Scientist: The target is signal peptidase I: MTYEEYFKRHTELIYRNVGVSMLPMLKQGRDLFILKKKTDQRCKKYDVVLYYRKPGQYVLHRIVEVHEKEYVILGDNCEHKEYGIKEEDILAVMDSFVRKGKIISVSNWKYKLYAYLWYGIYPFRKQIFRWKRMAGRVRRVAKKAKK

The starting minibinder is: SRQRRLIERLIRRYEREYEAAKRGEGNMSSFMPIIYAMDPDDPRASDPAYNGVASADPLEVYEEILRILRA

Structure prediction before any mutation:
Amino acid sequence: MTYEEYFKRHTELIYRNVGVSMLPMLKQGRDLFILKKKTDQRCKKYDVVLYYRKPGQYVLHRIVEVHEKEYVILGDNCEHKEYGIKEEDILAVMDSFVRKGKIISVSNWKYKLYAYLWYGIYPFRKQIFRWKRMAGRVRRVAKKAKK
Amino acid sequence: SRQRRLIERLIRRYEREYEAAKRGEGNMSSFMPIIYAMDPDDPRASDPAYNGVASADPLEVYEEILRILRA
């Protein structure tokens, strides 16, 4: 059963993610997310969405830009933005997540502050990735030059 | 409390779905694709430890969901 088939009959899905790209918000084995079926309304900045990524992947990442004909998406632990995500690619929107027996709604203002601040430091996080790559190159060059 | 009642309602719902799945019935009784959350350009993307490993078995998925709900 595909997620498209599932959401023809159901409006809600509780599920788990796999991997590390939504850290620190979601950790595999610790947290669940609760998704609501995509409606005809446009998604909003900071919405976490389940979308189809060509070819053959289903991904849960955060909308960081809203444009007339596309969304720009970025995982919370990812360096690179994804462009060209269309309305039709989006299947569901995260309503809440579960941690330690508690449901945390996306309407919670502390969550909204997290989403705003975490994306707000994205340029800094991106620069840190660049410095780490440069430091790794410098170490490799220094090691080769040493004798 | 409201939080506890919401969690208990979810547990009861997913317990029913889990029992239905044991009989080969229910909403996720067949294979569902894994939801990946990876950066394809991340140098860790080729490492199974960072891509994650998860069962596609619906029963194990329900067991994981219930375990986290009951935590």
């Amino acid at each position: 059963m595909t997620y498209e088939e599932y959401f023809k009959r159901h409006t809600e899905l509780i599920y788990r993610n796999v991997g590390v790209s939504m850290l620190p918000m979601l950790k595999q084995g610790r947290d669940l997310f609760i998704l609501k079926k995509k409606t005809d309304q446009r998604c909003k900045k900071y919405d976490v969405v389940l979308y189809y990524r060509k070819p053959g992947q289903y991904v849960l990442h955060r909308i960081v830009e809203v444009h007339e004909k596309e969304y720009v998406i970025l995982g919370d632990n990812c360096e690179h933005k994804e462009y060209g995500i269309k309305e039709e690619d989006i299947l569901a929107v995260m309503d809440s997540f579960v941690r330690k027996g508690k449901i945390i709604s996306v309407s919670n203002w502390k969550y909204k502050l997290y989403a705003y601040l975490w994306y707000g430091i994205y340029p800094f996080r991106k620069q840190i990735f660049r410095w780490k790559r440069m430091a790794g190159r410098v170490r490799r060059v220094a090691k080769k030059a040493k004798k | 409390s409201r939080q506890r009642r919401l969690i208990e309602r979810l547990i009861r719902r997913y317990e029913r779905e889990y029992e239905a799945a044991k009989r080969g019935e229910g909403n996720m009784s067949s294979f569902m694709p894994i939801i990946y959350a990876m950066d394809p350009d991340d140098p860790r993307a080729s490492d199974p430890a960072y891509n994650g490993v998860a069962s596609a078995d619906p029963l194990e998925v329900y067991e994981e969901i219930l375990r986290i709900l009951r935590a």

All structures, and all verdicts on whether a mutation helps, harms or preserves binding, are computed rather than measured.

The first mutant changes the binder's tyrosine 36 to arginine and valine 53 to lysine. These loop residues hydrogen-bond through their backbones to target Tyr58 and Gln28, respectively. Would that be expected to raise or lower binding?

Colleague: Neither; predicted binding is about the same, so the starting design stays the parent. Both new residues keep those bonds, and Arg36 also pairs with the backbone of target Leu60. Main-chain bonds can survive a change of side chain, which may explain the tolerance.

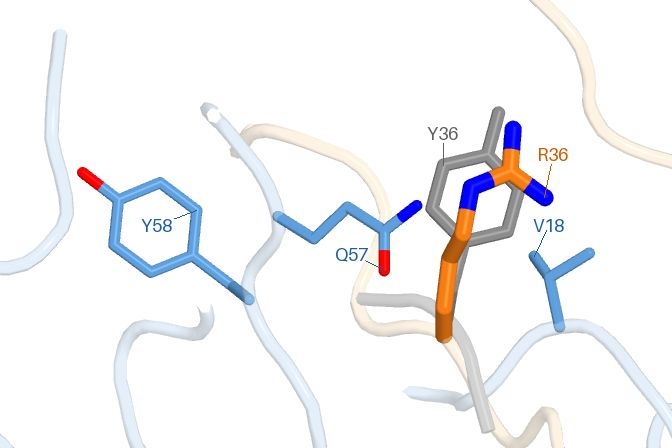
Tyrosine 36 to arginine, with the old side chain gray, the new one orange, and target Val18, Gln57 and Tyr58 blue. Here and below, any dashes link polar atoms that lie close in one sampled model; a bond that most other predictions lack is treated as absent in the text.

Scientist: In the binder's loop, Ile35 nestles among target Tyr3, Tyr15, Phe33 and Leu50, while Asp41 rests on target His80. Would isoleucine 35 to leucine with aspartate 41 to lysine be predicted to bind any differently?

Colleague: No, essentially no difference is expected. Leu35 loses that packing and switches its backbone pairing from target Val18 to Tyr58, and Lys41 finds no lasting partner. The contacts don't explain why those losses cost so little.

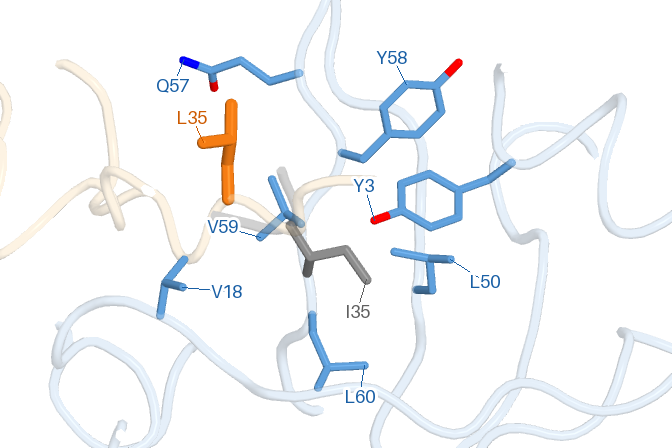
Isoleucine 35 to leucine, near target Tyr3, Val18, Leu50 and Tyr58.

Scientist: Predict the consequence of methionine 32 to arginine with aspartate 39 to asparagine. In the loop, the methionine lies against target Tyr3 and Tyr6, and the aspartate meets target Cys78 and the Glu79 backbone.

Colleague: Probably no change in engagement. Arg32 only grazes target Met1, Tyr3 and Tyr15, and Asn39 just reaches target Arg53. The original contacts appear dispensable in this setting.

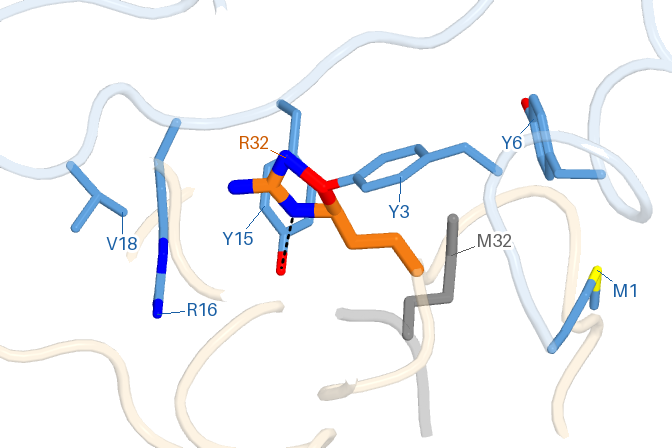
Methionine 32 to arginine, beside target Met1, Tyr3, Tyr6 and Tyr15.

Scientist: Binder loop residue Phe31 pairs backbones with target Met1, and Glu64, in the binder's second helix, lies along target Arg16 in a salt bridge. Might phenylalanine 31 to isoleucine with glutamate 64 to aspartate be expected to bind more poorly?

Colleague: No; predicted binding is similar. Ile31 loses the backbone bond, while Asp64 gives up the packing but keeps the salt bridge. A negative charge may be enough there, even on a shorter side chain.

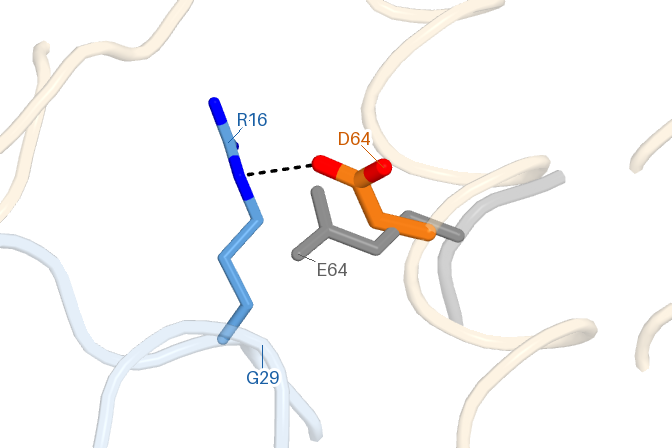
Glutamate 64 to aspartate, with target Arg16 and Gly29.

Scientist: Where does aspartate 39 to phenylalanine with proline 40 to alanine land relative to the parent? The aspartate contacts target Cys78 and Glu79, and its loop neighbor leans on target Arg53.

Colleague: Below it in predicted binding, so the parent stays. Neither new residue holds a contact, and farther back, binder Phe31 loses its bond to target Met1 and binder Met32 its packing against target Tyr3 and Tyr6. Removing a rigid proline while adding a bulky ring may unsettle the loop, though neither can be blamed separately.

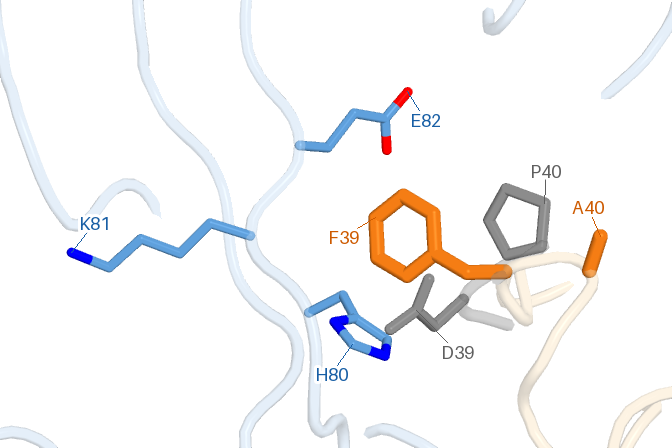
Aspartate 39 to phenylalanine and proline 40 to alanine, with the old binder laid onto the new pose near target His80, Lys81 and Glu82.

Scientist: Binder loop residue Asn27 touches and hydrogen-bonds to target His10, and binder Phe31 has its backbone bond to target Met1. Would asparagine 27 to proline with phenylalanine 31 to threonine be expected to raise or lower binding?

Colleague: Raise it, most likely, and this mutant becomes the parent. Pro27 sits against His10 without the hydrogen bond, Thr31 keeps the backbone bond, and binder Ala37 gains packing with target Asn17 and Met22. Proline restricts the backbone and might steady the loop, but the credit belongs to the pair.

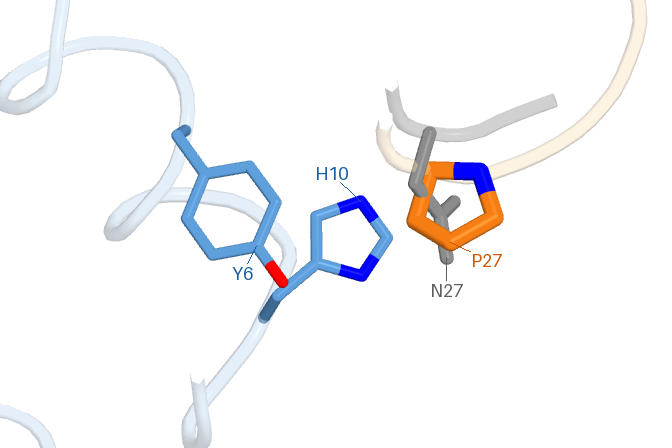
Asparagine 27 to proline, beside target Tyr6 and His10.

Scientist: In the binder's first helix, Tyr14 presses against target Ile14. Would tyrosine 14 to valine be expected to bind any differently from the new parent?

Colleague: Yes, more strongly by prediction, and it is carried forward. The valine only brushes Ile14, but packing appears elsewhere: binder Ile7 with target Lys102, binder Pro27 with target Tyr6, and binder Ile65 with target Ile14. Removing the large ring plausibly lets both helices settle against the target.

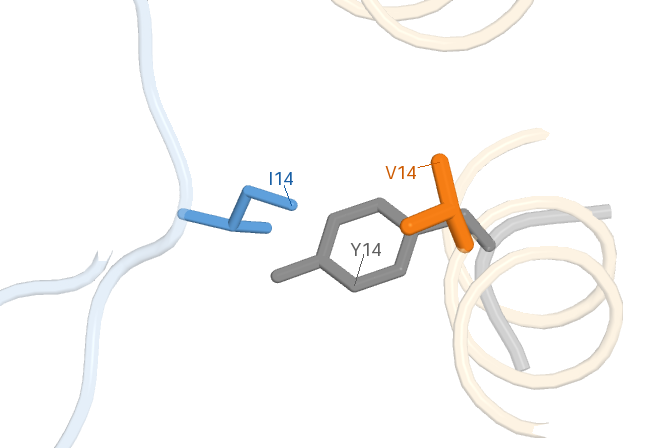
Tyrosine 14 to valine, facing target Ile14.

Scientist: Predict the consequence of proline 40 to lysine with isoleucine 68 to leucine. The loop proline now touches target Arg53 and Glu82, and the isoleucine, in the second helix, covers target Gly29 through Leu32.

Colleague: Probably no change in engagement. Lys40 keeps the proline's partners, and Leu68 loses only target Asp31. Lysine's long hydrocarbon stem may stand in for the ring, while leucine preserves isoleucine's size and oily character.

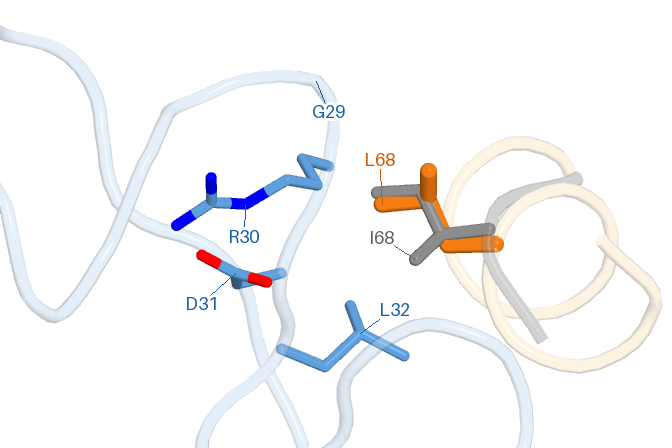
Isoleucine 68 to leucine, against target Gly29, Arg30, Asp31 and Leu32.

Scientist: Might isoleucine 35 to valine with alanine 45 to asparagine be predicted to bind more poorly? The isoleucine occupies the target's pocket of Tyr3, Tyr15, Phe33 and Leu50, and the alanine, also in the loop, skims target Gln57.

Colleague: No; similar binding is expected. Val35 reaches the same pocket residues and keeps the backbone bond to target Val18, while Asn45 stays peripheral. The pocket seems to accept a smaller branched hydrophobe.

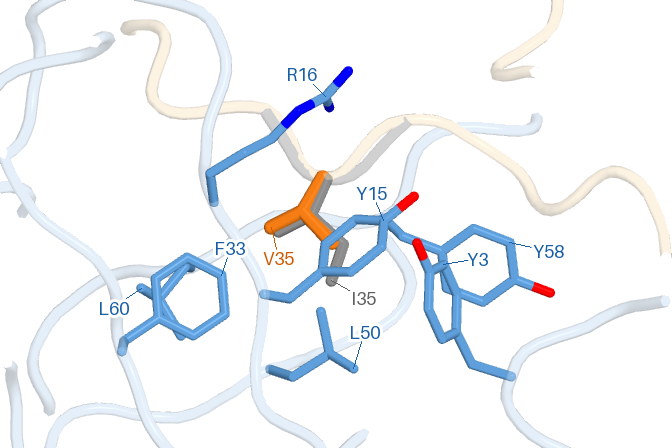
Isoleucine 35 to valine, among target Tyr3, Tyr15, Phe33 and Leu50.

Scientist: In the binder's second helix, Arg67 grazes target Gly29 and Leu69 rests on target Leu32. Where does arginine 67 to lysine with leucine 69 to isoleucine land?

Colleague: On par with the parent in the predictions. Lys67 has no stable contact, and Ile69 still meets Leu32. Both swaps conserve the chemistry, which probably accounts for the result.

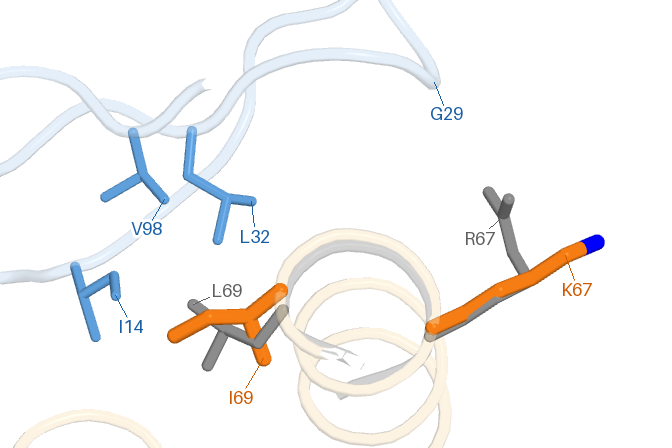
Leucine 69 to isoleucine and arginine 67 to lysine, with target Ile14, Gly29, Leu32 and Val98.

Scientist: Take isoleucine 35 to leucine alone, where the parent has the pocket contacts and the backbone bond to target Val18. Would you expect higher or lower binding?

Colleague: Neither; predicted binding is essentially unchanged. This time Leu35 stays in the pocket, though it and binder Ala37 lose their backbone bonds to Val18. Binder Asp39 gains bonds to the backbone of target Glu79 and His80, which may compensate.

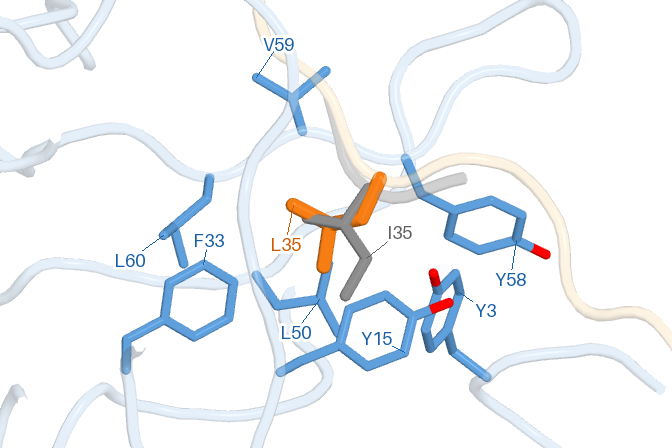
Isoleucine 35 to leucine, among target Tyr3, Tyr15, Phe33 and Leu50.

Scientist: Binder loop residue Ala37 tucks against target Asn17, Gly19, Ser21 and Met22, pairing backbones with target Val18, Val20 and Ser21. Would alanine 37 to asparagine be expected to bind any differently?

Colleague: No, modelled binding is essentially the same. Asn37 hydrogen-bonds to Asn17 and keeps the pairing with Val18 and Ser21, but loses Gly19 and Val20. The new polar bond may offset a less snug fit.

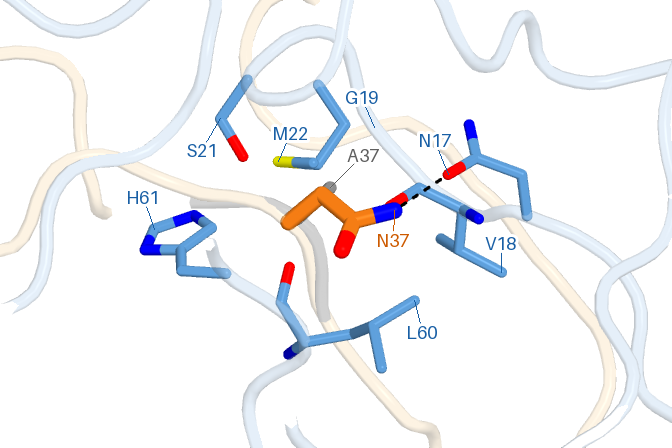
Alanine 37 to asparagine, near target Asn17, Val18, Ser21 and Met22.

Scientist: Predict the consequence of serine 30 to glycine with proline 40 to lysine. In the loop, the serine hardly reaches target Met1, and the proline contacts target Arg53 and Glu82.

Colleague: Engagement probably stays the same. Gly30 makes no lasting contact, and Lys40 retains only Glu82. Lysine is again tolerated, suggesting this parent does not depend on a proline there.

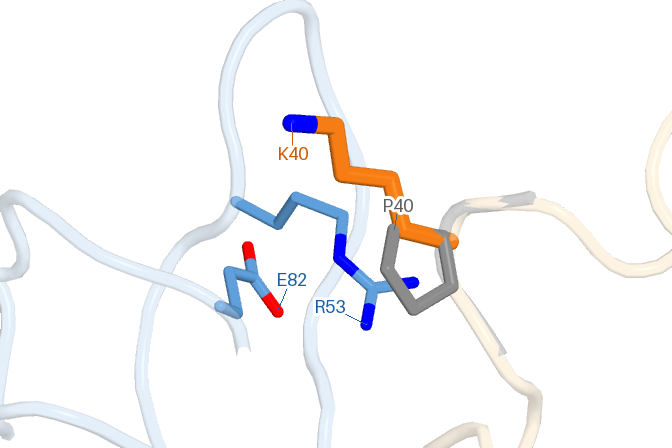
Proline 40 to lysine, with target Arg53 and Glu82.

Scientist: Might methionine 38 to glutamine be expected to bind more poorly? This loop residue's backbone hydrogen-bonds to target Ser21 and Arg53.

Colleague: No; computed binding is similar. Gln38 makes the same bonds, so the position seems to contribute mainly through its main chain.

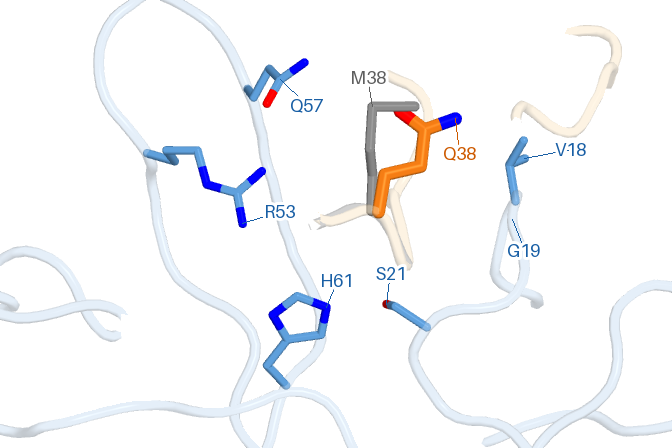
Methionine 38 to glutamine, near target Ser21, Arg53 and Gln57.

Scientist: Binder Tyr36 now lies against target Val18 and Gln57 and pairs backbones with target Tyr58 and Leu60. Where does tyrosine 36 to leucine land?

Colleague: Level with the parent, by prediction. Leu36 loses Val18 but keeps the rest. As with arginine here, the backbone pairing survives and the aromatic ring appears optional.

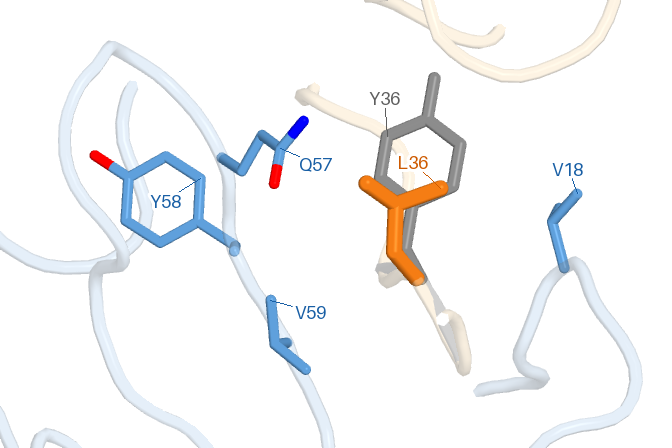
Tyrosine 36 to leucine, beside target Val18, Gln57 and Tyr58.

Scientist: Would asparagine 51 to isoleucine with isoleucine 65 to arginine be expected to raise or lower binding? The loop asparagine brushes target Gly56, and the isoleucine, in the second helix, contacts target Ile14 and Leu32.

Colleague: Neither, most likely. Ile51 only skims target Val18 and Gln28. Arg65 lies along target Tyr15 and Leu32 and hydrogen-bonds to the target's Ile14 backbone, so its stem may replace the hydrophobic contact while its tip finds a polar partner.

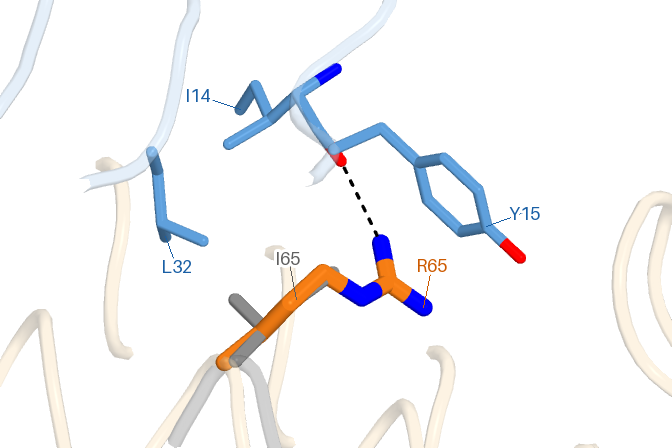
Isoleucine 65 to arginine, with target Ile14, Tyr15 and Leu32.

Scientist: Would isoleucine 35 to methionine with glycine 52 to tyrosine be expected to bind any differently? The isoleucine sits in the hydrophobic pocket, and the loop glycine pairs backbones with target Gly56.

Colleague: No, essentially no difference is predicted. Met35 keeps the pocket contacts and extends to target Leu35 and Leu60, while Tyr52 loses the backbone bond. A gain and a loss may cancel, or both may be minor.

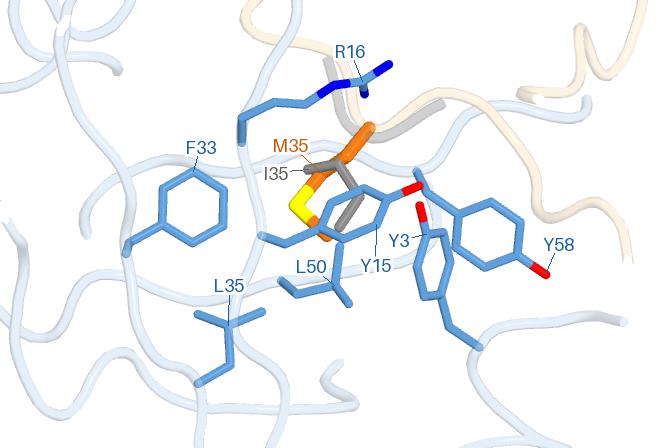
Isoleucine 35 to methionine, among target Tyr3, Tyr15, Phe33, Leu35 and Leu50.

Scientist: Predict the consequence of valine 53 to glycine with arginine 67 to leucine. The loop valine makes only glancing contact with target Gly56, as the helical arginine does with target Gly29.

Colleague: Stronger engagement is predicted, and both mutations are kept. Gly53 pairs backbones with Gly56, while Leu67 has no settled partner. Binder Ile35 trades its backbone bond to target Val18 for one to Tyr15, and binder Asp41 comes near the like-charged target Glu79. Glycine's flexibility may allow the new pairing, and leucine may suit the helix, but their effects aren't separated.

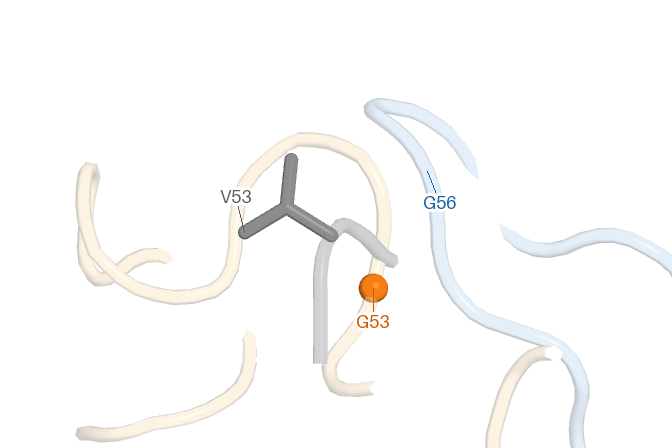
Valine 53 to glycine, beside target Gly56.

Scientist: Which design ranks best overall?

Colleague: That last mutant, which carries Val14, Pro27, Thr31, Gly53 and Leu67. Its predicted binding ranks far above the start, and its interface is modelled with confidence. Its sequence is: SRQRRLIERLIRRVEREYEAAKRGEGPMSSTMPIIYAMDPDDPRASDPAYNGGASADPLEVYEEILLILRA

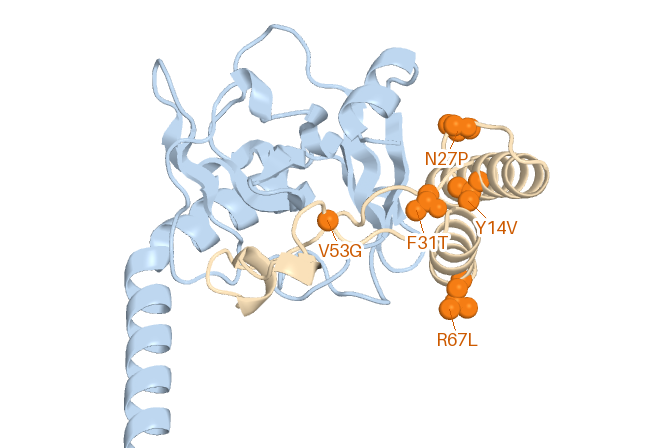
The whole final complex, with the target pale blue, the binder pale orange, and side chains that differ from the start as orange spheres.

Scientist: What does this target want from a binder?

Colleague: The predictions favor an extended loop whose backbone, at binder positions 36 to 38, bonds to target Val18, Val20, Ser21, Arg53, Tyr58 and Leu60. The side chains there can vary. Binder position 35 suits a hydrophobe for the pocket of target Tyr3, Tyr15, Phe33 and Leu50, and mutants carrying valine, leucine or methionine match isoleucine.

The helices add hydrophobic packing, with binder Ile7 on target Ile103, and binder Leu10, Val14, Ile65, Ile68 and Leu69 around target Ile14 and Leu32. Complementary charges join binder Arg13 to target Glu12, and an acidic binder position 64 to target Arg16.

In the binder, the predictions prefer compact valine to tyrosine at 14, proline at 27 together with threonine at 31, and glycine at 53 together with leucine at 67. They favor avoiding phenylalanine at 39 combined with alanine at 40, which costs the loop its contacts with target Arg53, Cys78 and Glu79.